Biochemist: What is the target?

Structural biologist: It is the bacterial sporulation protein YlmC, which has a PRC-barrel domain. The site comprises two helical stretches and the loop residues between them, and an 85-residue minibinder lays two helices against it. These complexes are computer models, so every structure and binding outcome is a prediction rather than a measurement.

Biochemist: Here is the target sequence: MTQPLDLPAEDVDFLISSHKVDGTPVRTRDGVALGAVSTFKIDRRTGQVTYVVLRIGGLLGIGQTFYPVPWSALTYDAENVGYVVSIDKRLLEGGPSFSGSTEPVFDRAYAGRVSSYYASVA

And here is the starting binder, our initial lead: SRVEYLRKELKGAIQDFKNFVKRFQKDVRERKERGELTEEEEEEDRKIFRKISQIHLGEIARLMKELEEEEEEEEEEEEEEEEEQ

The predicted pose of the binder on its target:
Amino acid sequence: MTQPLDLPAEDVDFLISSHKVDGTPVRTRDGVALGAVSTFKIDRRTGQVTYVVLRIGGLLGIGQTFYPVPWSALTYDAENVGYVVSIDKRLLEGGPSFSGSTEPVFDRAYAGRVSSYYASVA
Amino acid sequence: SRVEYLRKELKGAIQDFKNFVKRFQKDVRERKERGELTEEEEEEDRKIFRKISQIHLGEIARLMKELEEEEEEEEEEEEEEEEEQ
């Protein structure tokens, strides 16, 4: 499978270094700031992003809540530099979440619960 | 074991639901104390609370059913093994 011959600059810059993902802005479809990416959870075997952990809320980095959200719910917006989440804010905030002091075990069972919740809200 | 896996999943699903309920009720209470809720907003909050609750409870019910079925299968296997011996 070959790439198109006339590649735009955004196709050349389609990758992100893992150390740059933290802090990437996340917005709703209406353009309202929601929060930022905290990290990607990558399947060690496949190299694919299983879900993305968003951080929402808090003041000066304190009191934030973390929400694992499926990769498929995020679309990169090059014009506004950041991700747009396709899921309604109230439904996202109703899903699995944790604080910095109450992290779950990030295992297959947890990933399954995240996947199941978002399959149900779709 | 499959049973142990399902028990772990069920506990996690119940905890996710409890966390949601706690956060939602706290948020509604705080907005009401600040005088920031109209009757229309309160009704919308009840609708979304019911919707999200139904999603969590449905997942819990599904896991409970799967766990019950796996426990029955293990009991049947034990009975068959005892009869063969």

In the binder, does R to E at position 31, with H to F at position 56, disrupt association with the target?

Structural biologist: Yes, predicted association is severely disrupted, with no reliable pose. Binder R31 sits near the like-charged target R90, so glutamate looks sensible. But binder H56 packs against target Y117 and hydrogen-bonds to the G94 backbone, a bond phenylalanine cannot make. That loss may be responsible, though neither mutation is isolated.

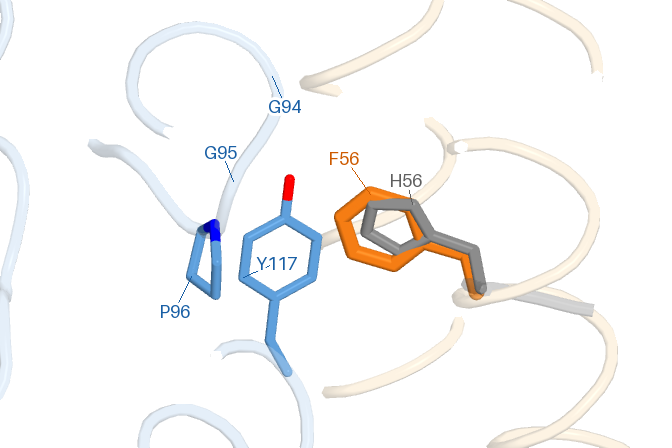
H to F at position 56 near target G94, G95, P96 and Y117, with the old side chain gray, the new one orange and target residues blue. In every panel, a dashed line is a polar contact in that particular model; the discussion ignores those that don't recur across predictions.

Biochemist: Is binding enhanced by F to E at position 24 plus H to V at position 56?

Structural biologist: No, predicted binding is greatly diminished, and the placement is uncertain. Binder F24 only grazes target R90, but may help hold the binder's helices together. Valine, like phenylalanine, cannot supply H56's hydrogen bond.

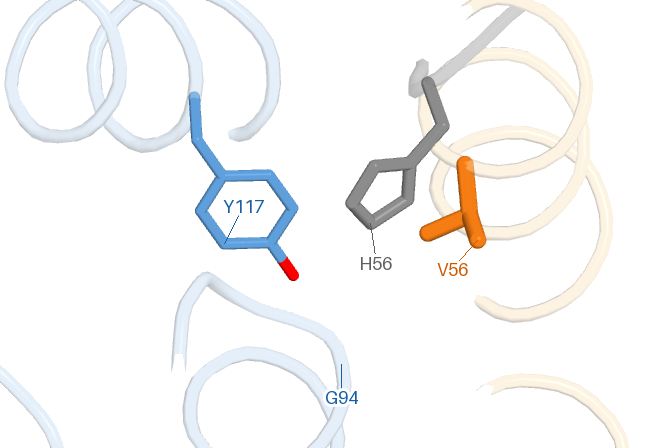
H to V at position 56 near target G94 and Y117.

Biochemist: Suppose we swap in K to R at position 8 and R to L at position 31. Is that an upgrade?

Structural biologist: No, a predicted downgrade. Binder R8 keeps the salt bridge to target D107, and L31 removes the repulsion with R90 without forming a steady contact. Binder I48 loses its packing on target L91, which might contribute.

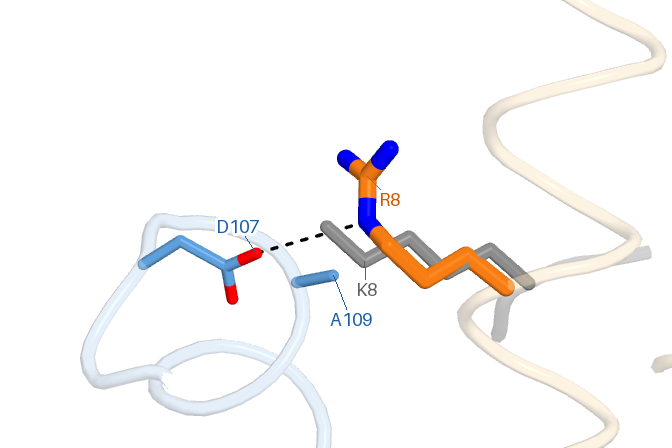
K to R at position 8 near target D107 and A109.

Biochemist: Does E to K at position 42, with I to Y at position 48, undermine what the current lead does well?

Structural biologist: No, it is predicted to build on it, and becomes the current lead. Binder I48 packs on target R90 and L91; tyrosine keeps the R90 packing and adds hydrogen bonds to the R90 and G94 backbone. Those plausibly outweigh lost packing, including binder I52 on L91 and H56 on Y117. Position 42 has no steady target contact either way, but could still contribute.

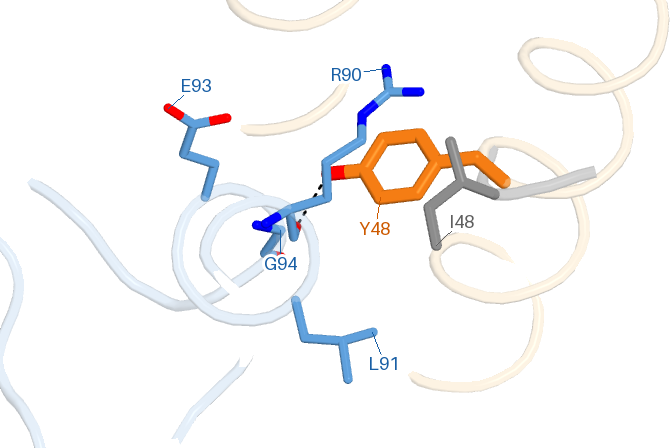
I to Y at position 48 near target R90, L91, E93 and G94.

Biochemist: Does D to Q at position 16, with F to E at position 24, disrupt association?

Structural biologist: Yes, badly, in the prediction, and no trustworthy pose emerges. Binder D16 rests on target P96 and forms a salt bridge with R113, which neutral glutamine cannot reproduce. The mutation at 24 also figures in an earlier setback, so either could be responsible.

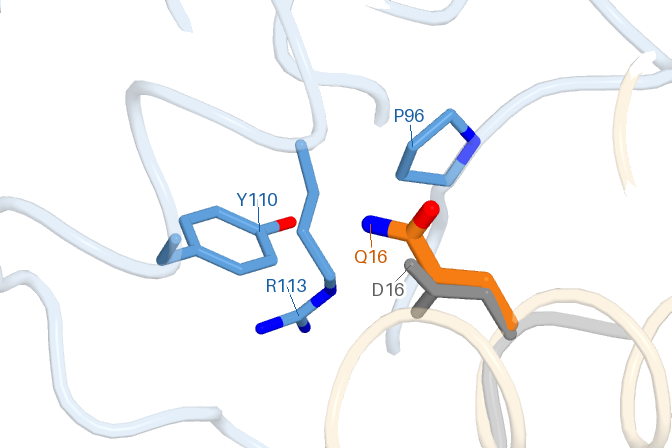
D to Q at position 16, overlaid on the earlier design's pose, near target P96, Y110 and R113.

Biochemist: Is binding enhanced by G to R at position 12 and D to A at position 16?

Structural biologist: No, it is expected to fall sharply, with the pose unresolved. Alanine gives up the salt bridge to target R113, while arginine puts bulk and positive charge where binder G12 just brushes that same residue.

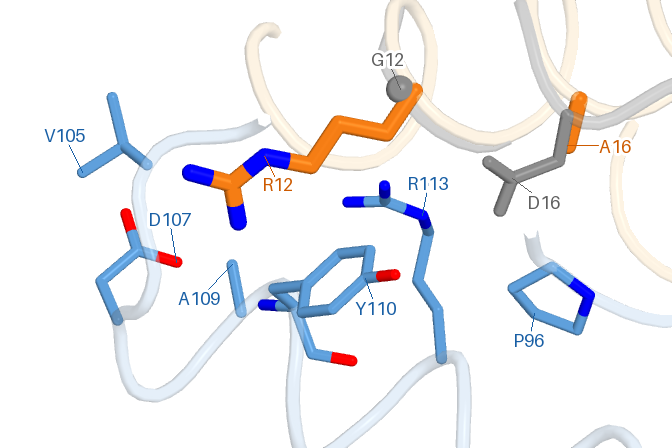
G to R at position 12 and D to A at position 16, overlaid on the earlier design's pose, near target P96, V105, D107, A109, Y110 and R113.

Biochemist: Would I to T at both positions 52 and 55 be an upgrade?

Structural biologist: No, a major predicted downgrade, without a dependable pose. Binder I52 lies against target G94, and I55 against Y117 and S120. Smaller, polar threonines probably cover this patch poorly.

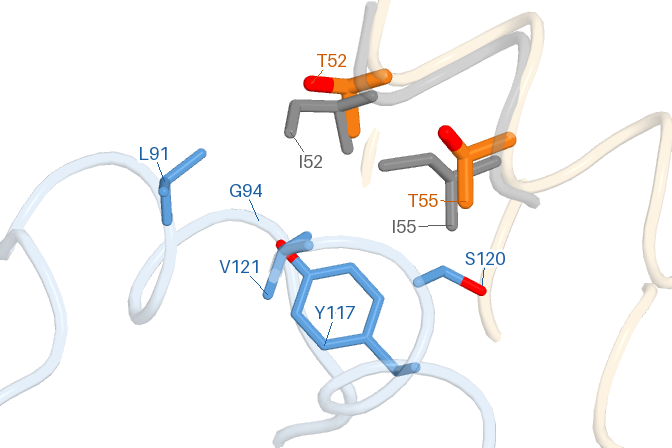
I to T at positions 52 and 55, overlaid on the earlier design's pose, near target L91, G94, Y117, S120 and V121.

Biochemist: Does A to S at position 13 undermine the current lead?

Structural biologist: No, the model has it building on the lead, so serine is carried forward. Both residues only skim target R113, and binder I55 loses its contact with S120. The contacts do not explain this gain.

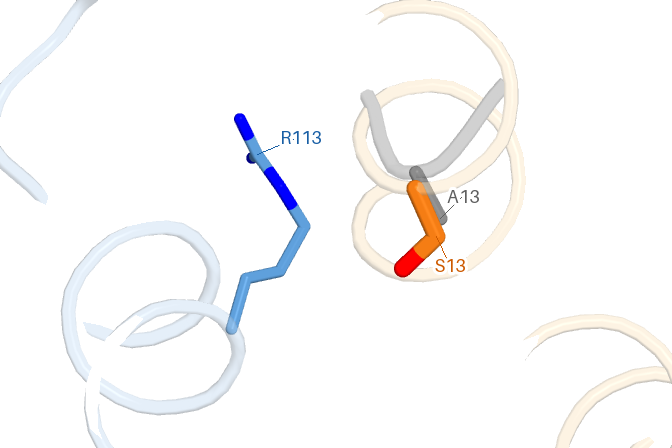
A to S at position 13 near target R113.

Biochemist: Does R to Y at position 23, with H to V at position 56, disrupt association?

Structural biologist: Yes, modelled association is heavily disrupted. Binder R23 hydrogen-bonds to target S97 and the backbone of E93 and G95, whereas tyrosine bonds to and packs on E93 alone. Binder V56 packs on Y117 and I55 gains V121, but positions 56 and 48 both lose their bonds to G94. Extra packing apparently cannot replace that polar network.

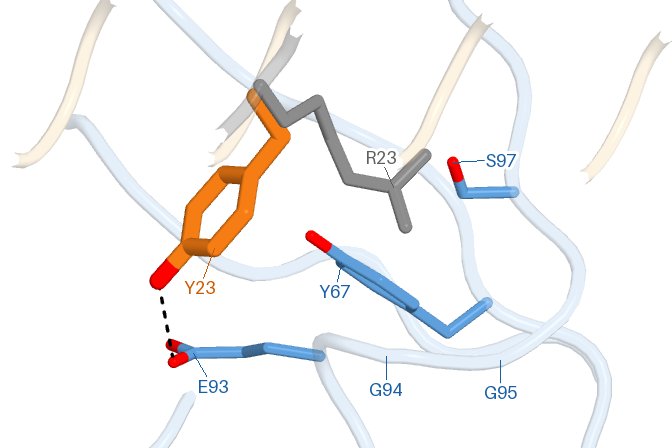
R to Y at position 23 near target Y67, E93, G94, G95 and S97.

Biochemist: Is binding enhanced by I to Y at position 55?

Structural biologist: No, predicted binding is much diminished, and no convincing pose remains. Binder I55 nestles against target Y117, where an aromatic ring may simply be the wrong shape.

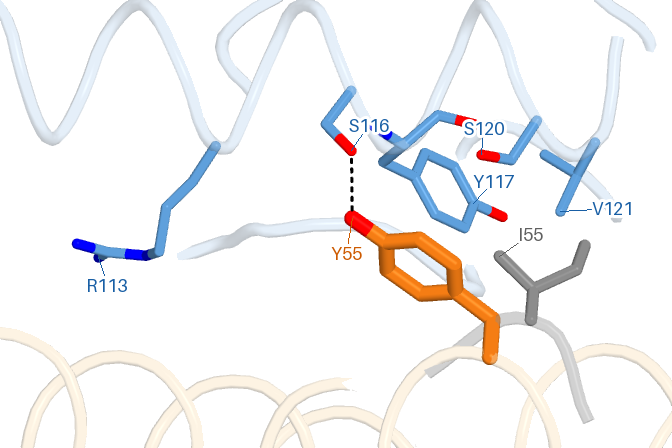
I to Y at position 55 near target R113, S116, Y117, S120 and V121.

Biochemist: Suppose we take D to E at position 16 and R to K at position 23. An upgrade?

Structural biologist: No, a steep predicted downgrade, with no reliable placement. Both charges survive, so geometry probably matters. Glutamate may overshoot the fit with target P96 and R113, and lysine lacks arginine's broad, branched tip for bonding to E93, G95 and S97 together.

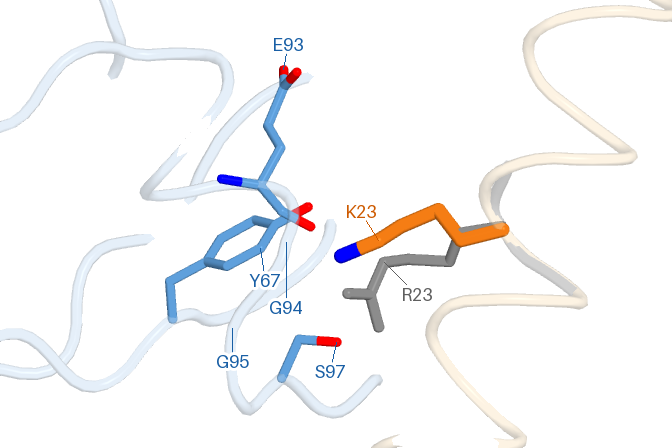
R to K at position 23, overlaid on the earlier design's pose, near target Y67, E93, G94, G95 and S97.

Biochemist: Does K to W at position 8, with S to D at position 13, undermine the current lead?

Structural biologist: Yes, severely, by prediction. Binder K8's salt bridge to target D107 and packing on A109 give way to a D107 hydrogen bond and packing on V105. Binder D13 gains packing and a salt bridge with R113. Losing the original charge pair may outweigh that, but the contacts leave it unsettled.

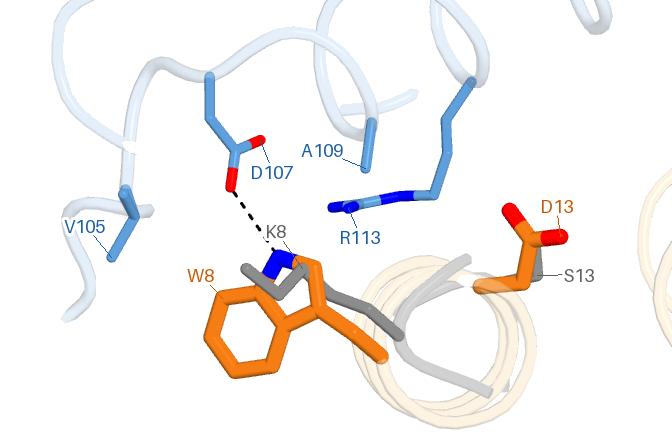
K to W at position 8 and S to D at position 13 near target V105, D107, A109 and R113.

Biochemist: Does I to L at position 55 disrupt association?

Structural biologist: Yes, predicted association is strongly disrupted. Leucine packs on target S120 instead of Y117, and binder D45 loses its salt bridge to R90. Since leucine is just as large and greasy, isoleucine's particular branching seems to matter.

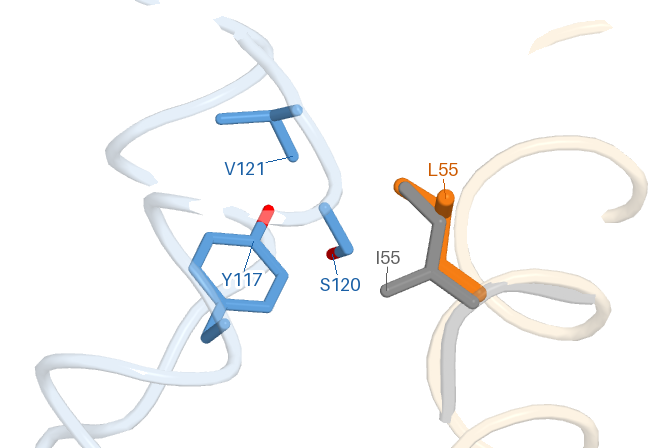
I to L at position 55 near target Y117, S120 and V121.

Biochemist: Is binding enhanced by Y to E at position 5 and M to K at position 64?

Structural biologist: No, predicted binding is essentially unaltered, and the current lead stays. Binder Y5 packs on target R108 and A109, while glutamate merely grazes A109, so this packing looks dispensable. Position 64 has no steady target contact before or after.

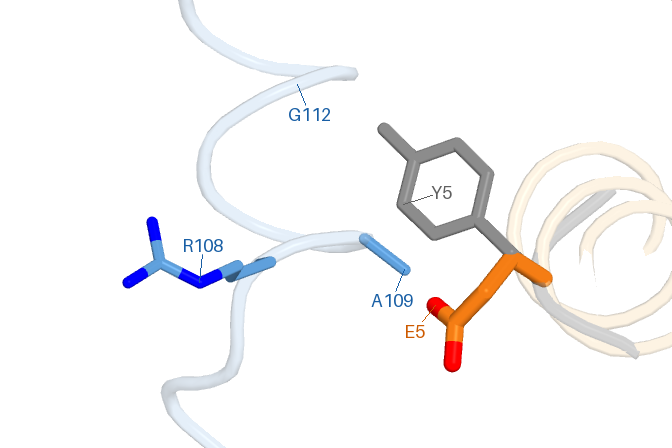
Y to E at position 5 near target R108, A109 and G112.

Biochemist: Would Y to E at position 5 with R to K at position 23 be an upgrade?

Structural biologist: No, a large computed downgrade, leaving the pose uncertain. Because binder E5 is tolerated in the previous design, suspicion falls on losing R23's hydrogen bonds around the target loop.

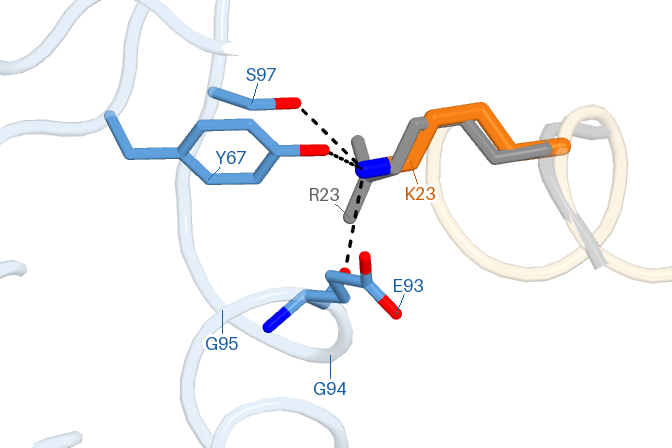
R to K at position 23 near target Y67, E93, G94, G95 and S97.

Biochemist: Does Y to E at position 5, with K to E at position 51, undermine the current lead?

Structural biologist: Yes, it is predicted to undermine it badly, with no credible pose. Position 51 is the likelier cause. Binder K51 packs on target L91, and glutamate offers a shorter hydrocarbon stretch and the opposite charge.

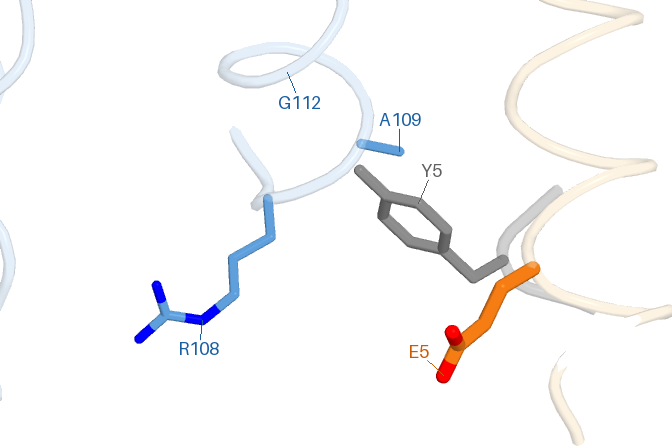
Y to E at position 5 near target R108, A109 and G112.

Biochemist: Does R to N at position 23 disrupt association?

Structural biologist: Yes, modelled association suffers greatly. Asparagine still bonds to target S97, and binder N19 gains a bond to that residue's backbone, but the E93 and G95 bonds vanish. This lone mutation suggests that arginine's reach and multiple donors are important.

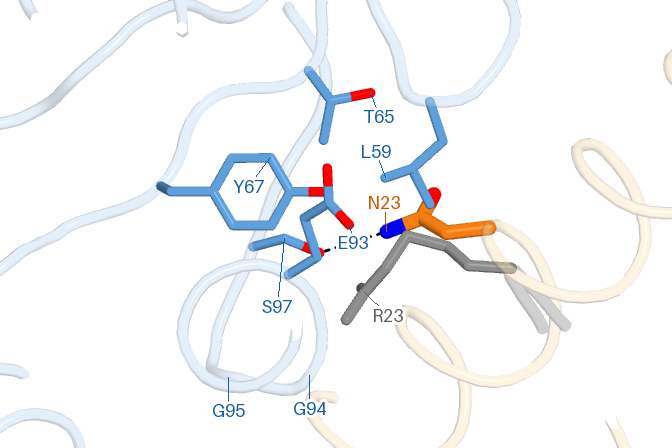
R to N at position 23 near target L59, T65, Y67, E93, G94, G95 and S97.

Biochemist: Is binding enhanced by E to L at position 36 and E to I at position 59?

Structural biologist: Yes, predicted binding is enhanced, and this becomes the current lead. Binder E59 hardly reaches target S116, whereas isoleucine packs on S116 and Y117. Binder I52 regains L91 and I55 gains V121, although D45's salt bridge to R90 and G12's backbone bond to R113 disappear. A broader hydrophobic patch is a plausible explanation. Position 36, in a binder loop, makes no steady target contact, but its share cannot be separated.

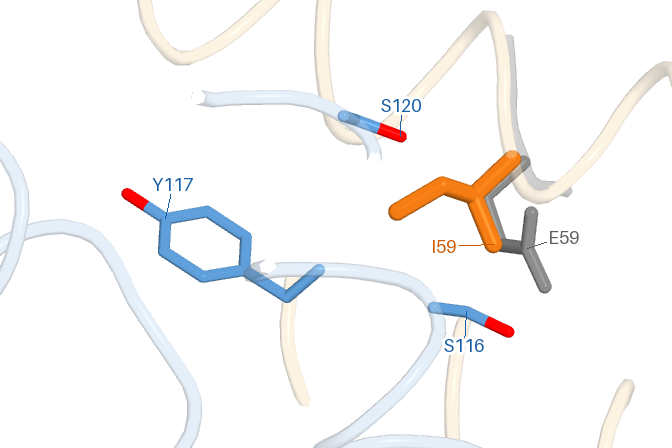
E to I at position 59 near target S116, Y117 and S120.

Biochemist: Suppose we swap in Y to E at position 5 and E to A at position 40. An upgrade?

Structural biologist: No, the prediction is more of a wash, so the current lead stands. Binder E5 only brushes target R108 and A109, but binder R2 is no longer near the like-charged R108, perhaps offsetting the lost packing. Neither residue at 40 steadily touches the target.

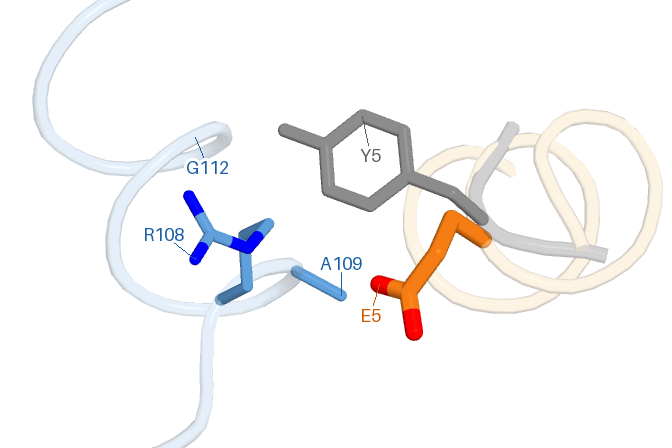
Y to E at position 5 near target R108, A109 and G112.

Biochemist: Which design is best overall?

Structural biologist: The one carrying A to S at position 13, E to L at position 36, E to K at position 42, I to Y at position 48 and E to I at position 59. It is predicted to bind far better than the start, with a confidently modelled interface.

Its sequence is: SRVEYLRKELKGSIQDFKNFVKRFQKDVRERKERGLLTEEEKEEDRKYFRKISQIHLGIIARLMKELEEEEEEEEEEEEEEEEEQ

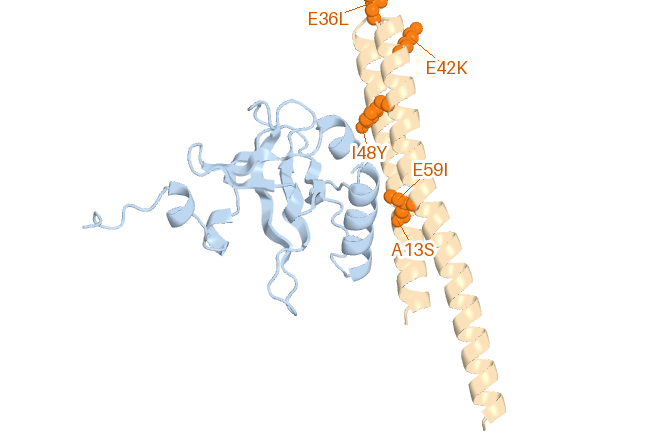
The whole final complex, with the target pale blue, the binder pale orange and side chains that differ from the start as orange spheres.

Biochemist: So what does this target want from a binder?

Structural biologist: The predictions favor hydrogen bonds to its exposed backbone, flanked by charge pairs and closely fitted packing. Binder R23 bonds to target E93, G95 and S97, Y48 to R90 and G94, and H56 to G94. Binder D16 and K8 pair with target R113 and D107. Binder F20, K51 and I52 cover target G94 and L91, while I55 and I59 supply branched hydrophobic side chains around Y117. Serine is favored at binder position 13, for unclear reasons, and position 5 looks more forgiving.

The models argue against replacing R23 or I55, even with close relatives. With less certainty, because those mutations come in pairs, they also discourage bulk at binder position 12, acids at 24 or 51, a polar residue at 52, and replacing K8, D16 or H56.